Biochemist: The target is a nitroreductase family deazaflavin-dependent oxidoreductase from Microbacteriaceae.

Target sequence: MPPIERMLADVTGGRMQISSVFVPSLILTTRGAKSGLARDTVLMYTADGYGRAIVAGTNWAAPSHPAWTYNLLAHPEAEITVRGRRYVVRASVIDGDARDRVWRHLESQWPEYRAYERDSGRTARLFLLTLVRKLHG

Starting nanobody sequence: QVQLVESGGGLVQAGGSLRLSCAASGSTKYINAYGWYRQAPGKERELVAAIILQFGITYYADSVKGRFTISRDNAKNTVYLQMNSLKPEDTAVYYCAADDVLTGLLYWGQGTQVTVSS

Structure prediction before any mutation:
């Protein structure tokens, strides 16, 4: 398994019974676009099959984009936390034709994404998170 | 870090209904899912229903599908299990569980007894 997928899919003991309905999740820590201060958000992610993670700025169909998406646009190096393990990742925007392909993939996995753009009135921002390094704690 | 307190269990006749509640307190910021498990005497604990907080996605065990409904009140930080058309085989201790992404641990309540009589 590619490194980031192994890192993000590392599920043990206590999660195995909820993970018969497996929901890959992480804590994304971004640097505030204005403040420079750390900001944390729990996100579901979708593995891309090549060791990277896709996150979507759906914000429960609220009219504005989630703050973490503005933070990643301003400061693309970020941290993720999975099971108490911390990693540095770099975010890249998924746009253009690639965005359309990725969005269709997300919709196939989670049909709830189809209603999102209808209900929010905006296009969700998509980011690819690529592992830079593991942080030791 | 997360405390879970179940309530709403009791004795009910077959065909009846109960609504279980799970009040969550403490550090709930990093919880990504809540679940209801049950354990009957002599059996392993089994997942009955789960709610994933992003999009409100729900899961049900085949044995309860169509009869049980999991839901959440975000304002009260409370998860519910509506149990309809109860059967004697639903008799068990029901546990609330929370999946904490920060710690990687599943936190458990102390459980509430549900007894379904013939």
């Amino acid at each position: 398994m590619p490194p980031i997928e192994r890192m993000l899919a590392d599920v043990t003991g206590g999660r195995m019974q909820i993970s018969s309905v497996f929901v890959p999740s992480l804590i994304l820590t971004t640097r505030g676009a204005k403040s420079g201060l750390a900001r944390d958000t729990v996100l579901m992610y979708t593995a891309d099959g090549y060791g990277r993670a896709i996150v979507a700025g759906t914000n429960w169909a609220a009219p504005s984009h989630p703050a973490w998406t503005y933070n990643l646009l301003a400061h693309p190096e970020a941290e993720i936390t999975v099971r108490g393990r911390r990693y540095v990742v770099r975010a890249s925007v998924i746009d253009g034709d690639a965005r359309d392909r990725v969005w269709r993939h997300l919709e196939s996995q989670w049909p709830e994404y189809r209603a999102y753009e209808r209900d929010s009135g905006r296009t969700a921002r998509l980011f690819l998170l690529t592992l830079v390094r593991k942080l030791h704690g | 870090q997360v405390q879970l307190v179940e309530s709403g269990g009791g004795l009910v006749q077959a065909g009846g209904s109960l609504r279980l509640s799970c009040a969550a307190s403490g550090s709930t910021k990093y919880i990504n899912a809540y679940g209801w498990y049950r354990q009957a005497p002599g059996k392993e604990r089994e997942l009955v229903a789960a709610i994933i907080l992003q999009f409100g996605i729900t899961y049900y065990a085949d044995s309860v599908k169509g009869r049980f409904t999991i839901s959440r009140d975000n304002a009260k930080n409370t998860v519910y299990l509506q149990m309809n058309s109860l059967k004697p085989e639903d008799t068990a201790v029901y546990y609330c569980a929370a999946d904490d992404v920060l710690t990687g641990l599943l936190y458990w309540g102390q459980g509430t007894q549900v007894t379904v009589s013939s």

Structural biologist: Every structure and binding effect we discuss is predicted by computation, not measured.

Biochemist: Numbering sequentially along each chain, what does Ile57→Met do in the binder's CDR2?

Structural biologist: Ile57 rests against target Trp110 and Glu112. The mutant comes out level in the prediction, so the starting design remains the parent. Methionine keeps both contacts and reaches target Met44, while binder Tyr30 loses its packing against target Asp40.

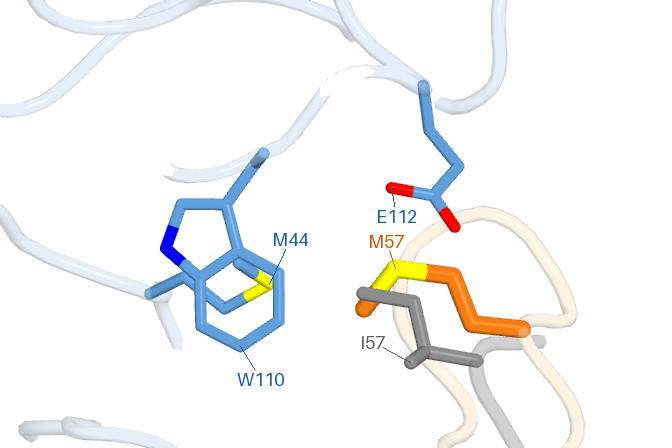
Ile57→Met beside target Met44, Trp110 and Glu112, with the old side chain gray, the new one orange and target residues blue. Only one of the repeated predictions is pictured each time, with dashes for its possible hydrogen bonds; the description keeps to bonds found in a majority of the models.

Biochemist: What about Ala50→Tyr + Phe55→Asn + Ile57→Met, all in CDR2?

Structural biologist: Ala50 has no stable contact, Phe55 lies against target Thr58, Glu112 and Tyr113, and Ile57 sits as before. This mutant comes out ahead in the prediction and becomes the parent.

The pose shifts. Tyr50 meets target Val23, Asn55 makes only glancing contacts, and Met57 lies among target Met44, Trp110, Tyr113 and Tyr116. Binder Leu53 and Gln54 gain backbone hydrogen bonds to target Trp60, though some packing is lost elsewhere. The loop may sit better this way, but no single mutation can take the credit.

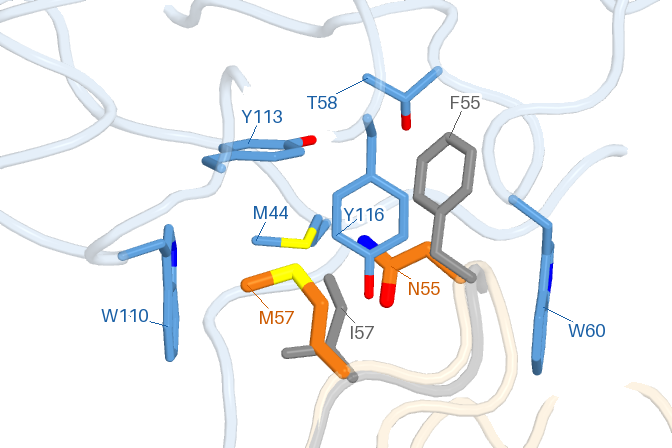
Phe55→Asn + Ile57→Met, with the old binder laid onto the new pose, near target Met44, Thr58, Trp60, Trp110, Tyr113 and Tyr116.

Biochemist: And Lys29→Arg in CDR1?

Structural biologist: Lys29 only grazes target Val42. The prediction is essentially unchanged, and the parent stays. Arginine brushes target Asp40 and Val42, probably too lightly for the choice of positive side chain to matter.

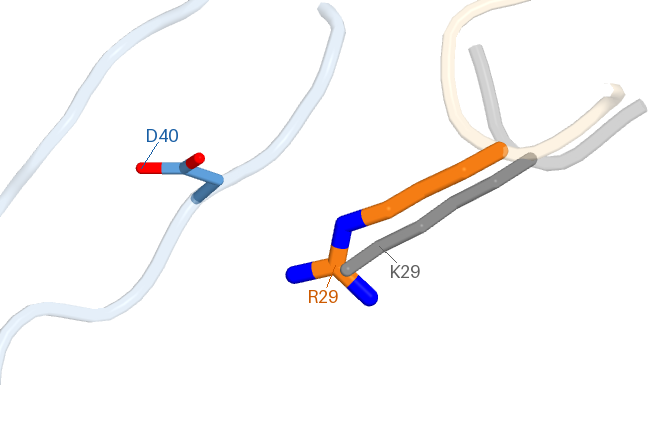
Lys29→Arg with target Asp40.

Biochemist: Next door, what happens with Tyr30→Leu?

Structural biologist: Tyr30 lies against target Ile27 and Val42 and hydrogen-bonds to Asp40. The mutant falls far behind in the prediction and is dropped. It has no reliable pose, so I can only suspect that losing the polar aromatic side chain removes an anchor.

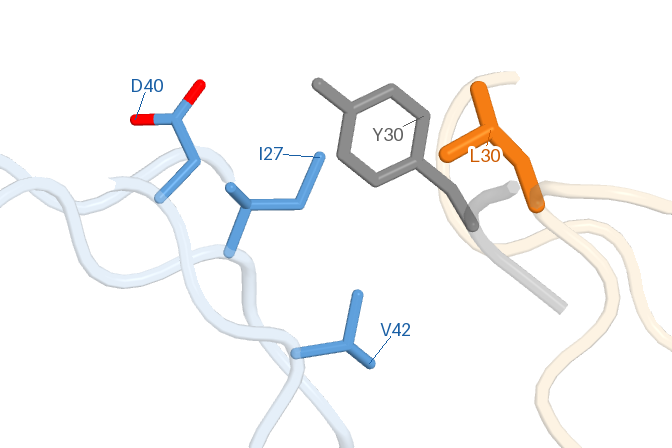
Tyr30→Leu with target Ile27, Asp40 and Val42.

Biochemist: How does Leu53→Ile fare in CDR2?

Structural biologist: Leu53 hydrogen-bonds through its backbone to target Trp60. The two designs roughly tie in the prediction, so leucine stays. Isoleucine merely skims Trp60, which suggests that this particular bond is dispensable.

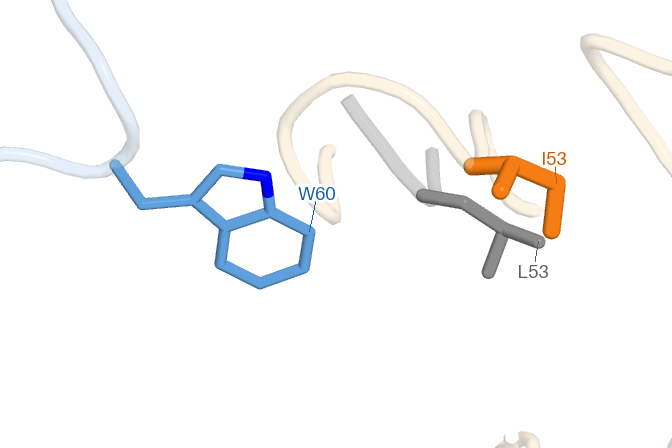
Leu53→Ile with target Trp60.

Biochemist: What does Ala33→Val do in CDR1?

Structural biologist: Ala33 makes no consistent contact with the target. The prediction puts valine ahead, making this the new parent. Val33 reaches target Val23, although binder Tyr37 loses contact with target Val21. The extra methyl groups plausibly fill a hydrophobic gap that alanine leaves open.

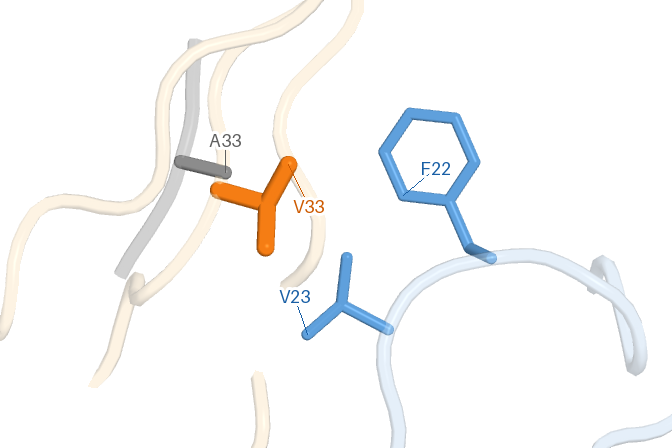
Ala33→Val with target Phe22 and Val23.

Biochemist: And Gln54→Tyr in CDR2?

Structural biologist: Gln54 touches target Leu43, hydrogen-bonds to the backbone of target Met44 and Ala56, and uses its own backbone to bond to target Trp60. Tyrosine comes out behind in the prediction and is not kept. It preserves these contacts except the Met44 bond. Binder Leu53 and Met57 also lose contacts, while binder Asn55 gains some with target Tyr116. Glutamine's slim amide seems better suited to bridging the two backbone sites.

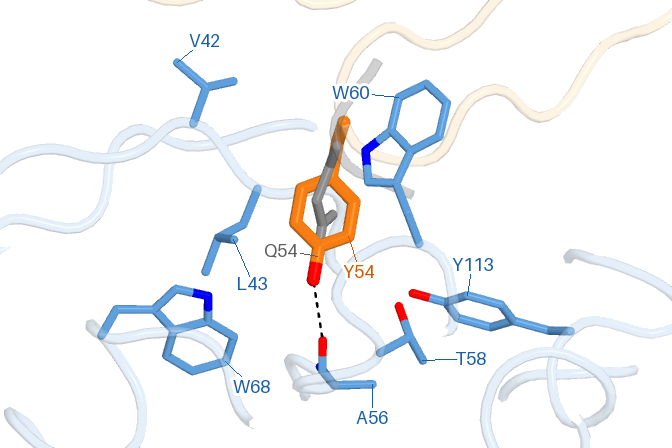
Gln54→Tyr with target residues including Leu43, Ala56 and Trp60.

Biochemist: What about Gly56→Val in the same loop?

Structural biologist: Gly56 is just within reach of target Trp60 and Tyr116. This mutant lands behind the parent in the prediction, so glycine remains. Valine presses against Trp60, but binder Tyr50 loses the contact it has with target Trp110 in this parent. A branched side chain may distort the loop.

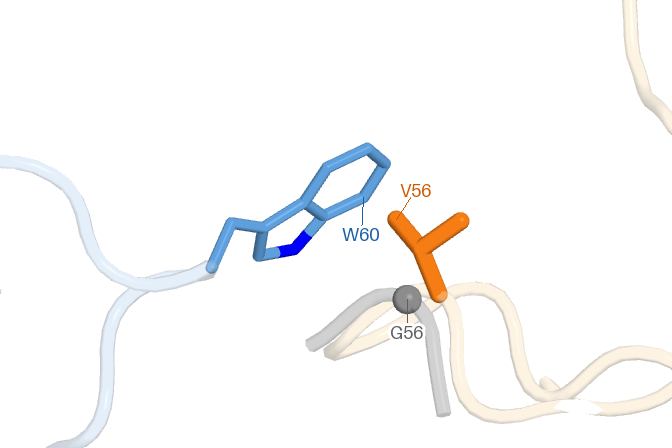
Gly56→Val with target Trp60.

Biochemist: How does Tyr30→Leu behave now that the parent carries Val33?

Structural biologist: Tyr30 still touches target Ile27 and Val42 and bonds to Asp40. Leucine again comes out behind in the prediction and is set aside. This time there is a pose to read: Leu30 keeps only Ile27, and binder Val101 loses its own contact with that residue. Leucine apparently covers this strand surface less well.

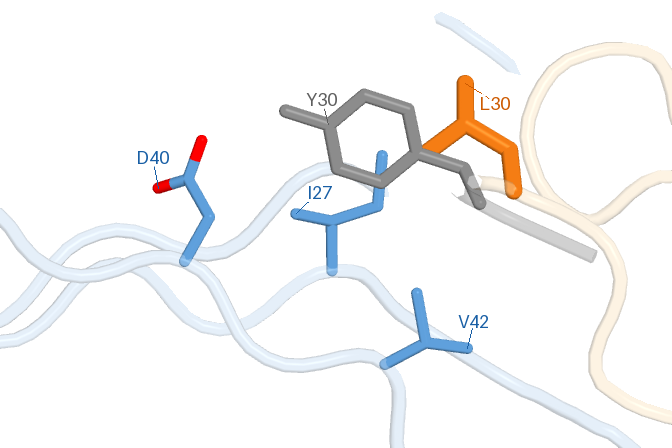
Tyr30→Leu in the Val33 parent, with target Ile27, Asp40 and Val42.

Biochemist: Over in CDR3, what of Tyr107→Lys?

Structural biologist: Tyr107 leans on target Met16. The prediction hardly moves, and the parent is retained. Lysine finds no lasting partner, so the Met16 contact probably contributes little.

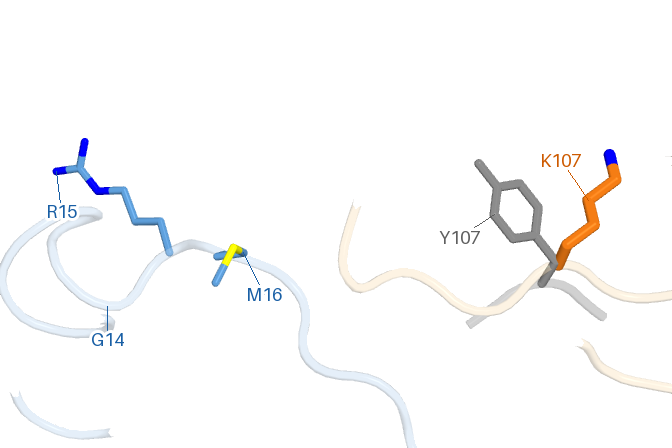
Tyr107→Lys with target Gly14, Arg15 and Met16.

Biochemist: And Tyr30→His?

Structural biologist: Tyr30 has the same target partners, Ile27, Val42 and Asp40. Histidine comes out about even in the prediction, so tyrosine stays. Like leucine, it keeps only Ile27, so its contacts don't explain why it fares differently. A flat ring with some polarity may matter more than the Asp40 hydrogen bond.

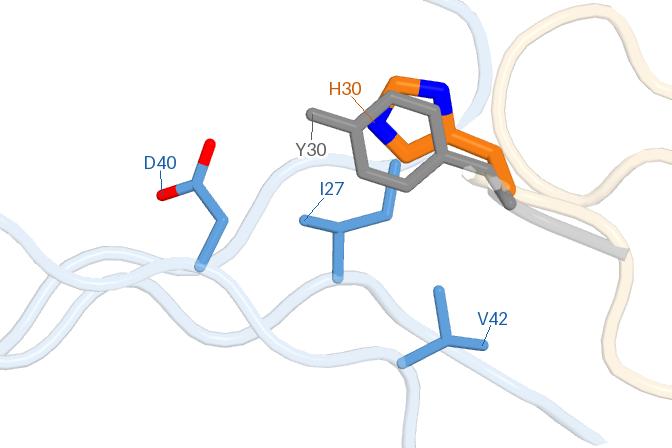
Tyr30→His with target Ile27, Asp40 and Val42.

Biochemist: What does Asn55→Ile do in CDR2?

Structural biologist: In this parent, Asn55 sits against target Thr58 and shares a backbone-to-backbone hydrogen bond with target Trp60. The prediction places the mutant behind, and it is discarded. Isoleucine contacts target Met44 and Tyr113 instead. Binder Met57 loses Met44 but gains a backbone bond to target Tyr116, and binder Tyr50 loses target Trp110. The hydrophobic side chain may draw this position away from Trp60.

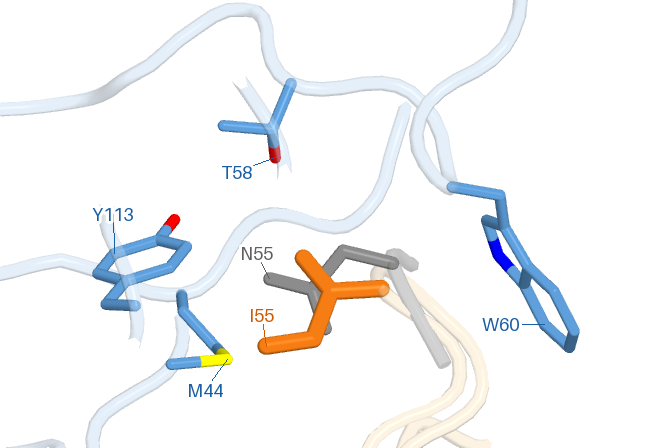
Asn55→Ile with target Met44, Thr58, Trp60 and Tyr113.

Biochemist: How about Gly56→Asp?

Structural biologist: Gly56 lightly touches target Trp60 and Tyr116. Aspartate ends up behind in the prediction, leaving the parent in place. It only grazes Trp60. Binder Asn55 gains a backbone bond to Tyr116, but binder Leu53 loses its bond to Trp60 and binder Tyr50 parts from target Trp110. With both valine and aspartate trailing, the loop likely needs glycine's small size or backbone freedom.

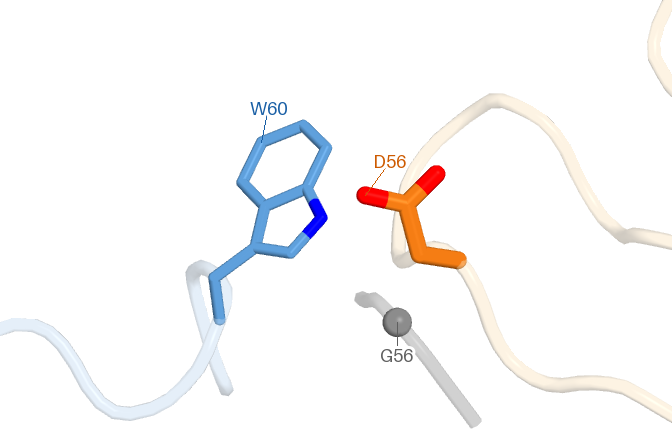
Gly56→Asp with target Trp60.

Biochemist: And Ile52→Leu, also in CDR2?

Structural biologist: Ile52 nestles among target Val23, Met44 and Trp110. The mutant comes out far behind in the prediction, so isoleucine stays. Leucine keeps Val23 and Met44 but misses Trp110, and binder Asn32, Tyr50 and Met57 lose target Val42, Trp110 and Tyr113, respectively. The two side chains are isomers, so branching position probably governs how this region fits.

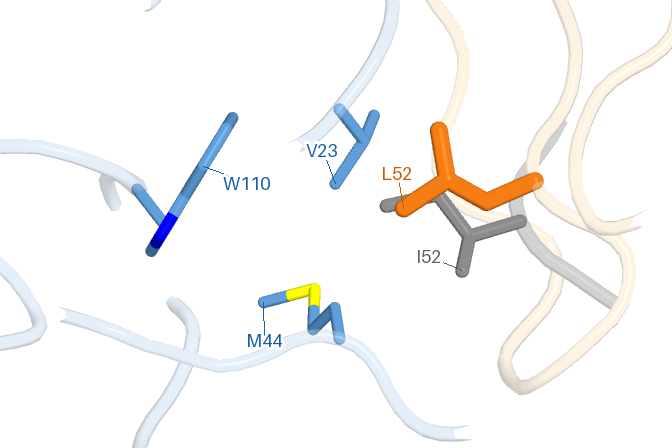
Ile52→Leu with target Val23, Met44 and Trp110.

Biochemist: What happens with Tyr30→Asn + Asn32→Phe + Asp99→Ser, across CDR1 and CDR3?

Structural biologist: Tyr30 contacts target Ile27, Asp40 and Val42. Asn32 hydrogen-bonds to target Ser25 and touches Val42, while Asp99 skims target Phe22 and Val23. In the prediction this combination drops far behind, and it is not carried forward. No dependable pose emerges. Removing a ring and replacing a small hydrogen-bonding residue with a bulky one could disrupt CDR1, but the three effects cannot be separated.

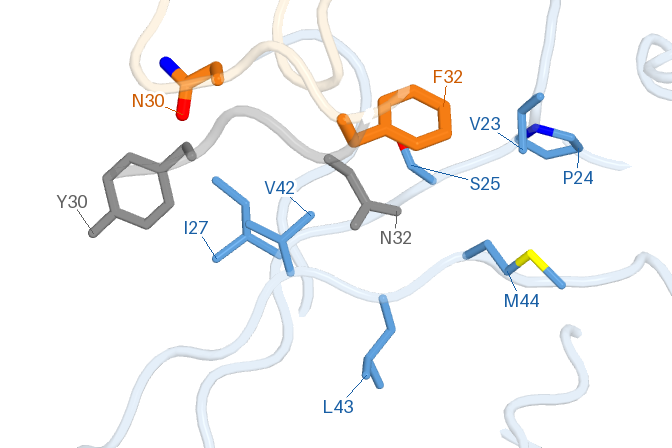
Tyr30→Asn + Asn32→Phe with target residues including Val23, Ser25, Ile27 and Val42.

Biochemist: What about Gly104→Ser in CDR3?

Structural biologist: Gly104 makes faint contact with target Ile18 and Arg83. Serine comes out ahead in the prediction and is kept. It only brushes target Ser19 and Arg83. Elsewhere, binder Ile51 gains contact with target Trp60, and binder Tyr50 loses target Trp110. These contacts don't clearly explain the gain, though they suggest that losing the Tyr50 contact is not enough to explain earlier setbacks.

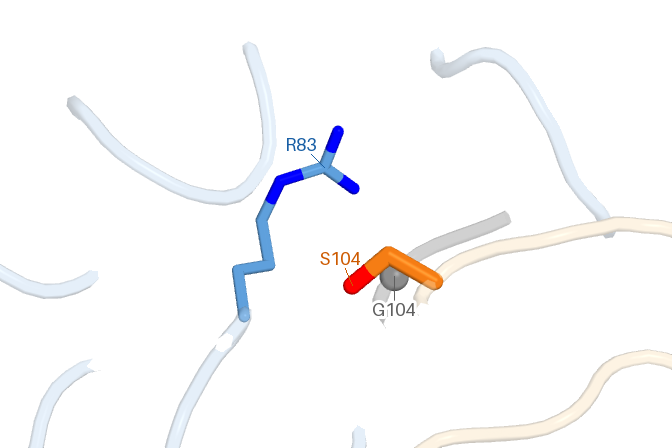
Gly104→Ser with target Arg83.

Biochemist: Which design is best overall?

Structural biologist: The one carrying Ala33→Val + Ala50→Tyr + Phe55→Asn + Ile57→Met + Gly104→Ser. It comes out far ahead of the starting design in the prediction, with a confidently modelled interface.

Final sequence: QVQLVESGGGLVQAGGSLRLSCAASGSTKYINVYGWYRQAPGKERELVAYIILQNGMTYYADSVKGRFTISRDNAKNTVYLQMNSLKPEDTAVYYCAADDVLTSLLYWGQGTQVTVSS

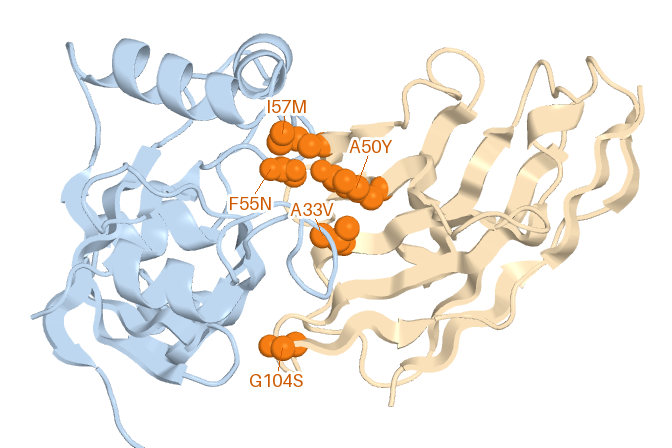
The whole final complex, with the target pale blue, the binder pale orange and side chains that differ from the start as orange spheres.

Biochemist: So what does this target want from a binder?

Structural biologist: The predictions favor a closely fitted CDR2. Binder Ile52 and Met57 cover the hydrophobic surface formed by target Val23, Met44, Trp110, Tyr113 and Tyr116, with binder Val33 and Tyr50 also meeting Val23. The loop tip does best with Gln54 bonding to the target backbone, polar Asn55 beside target Thr58 and Trp60, and glycine at 56.

Along the target's strands, they favor a ring at binder position 30, either tyrosine or histidine. Binder Asn32 bonds to target Ser25, and binder Val101 and Leu102 cover target Ile27, though none of those three is tested alone. Serine is preferred to glycine at binder position 104, while 29, 53 and 107 tolerate the mutations tried.

In the binder, the predictions argue against leucine at 30 or 52, tyrosine at 54, isoleucine at 55, and valine or aspartate at 56.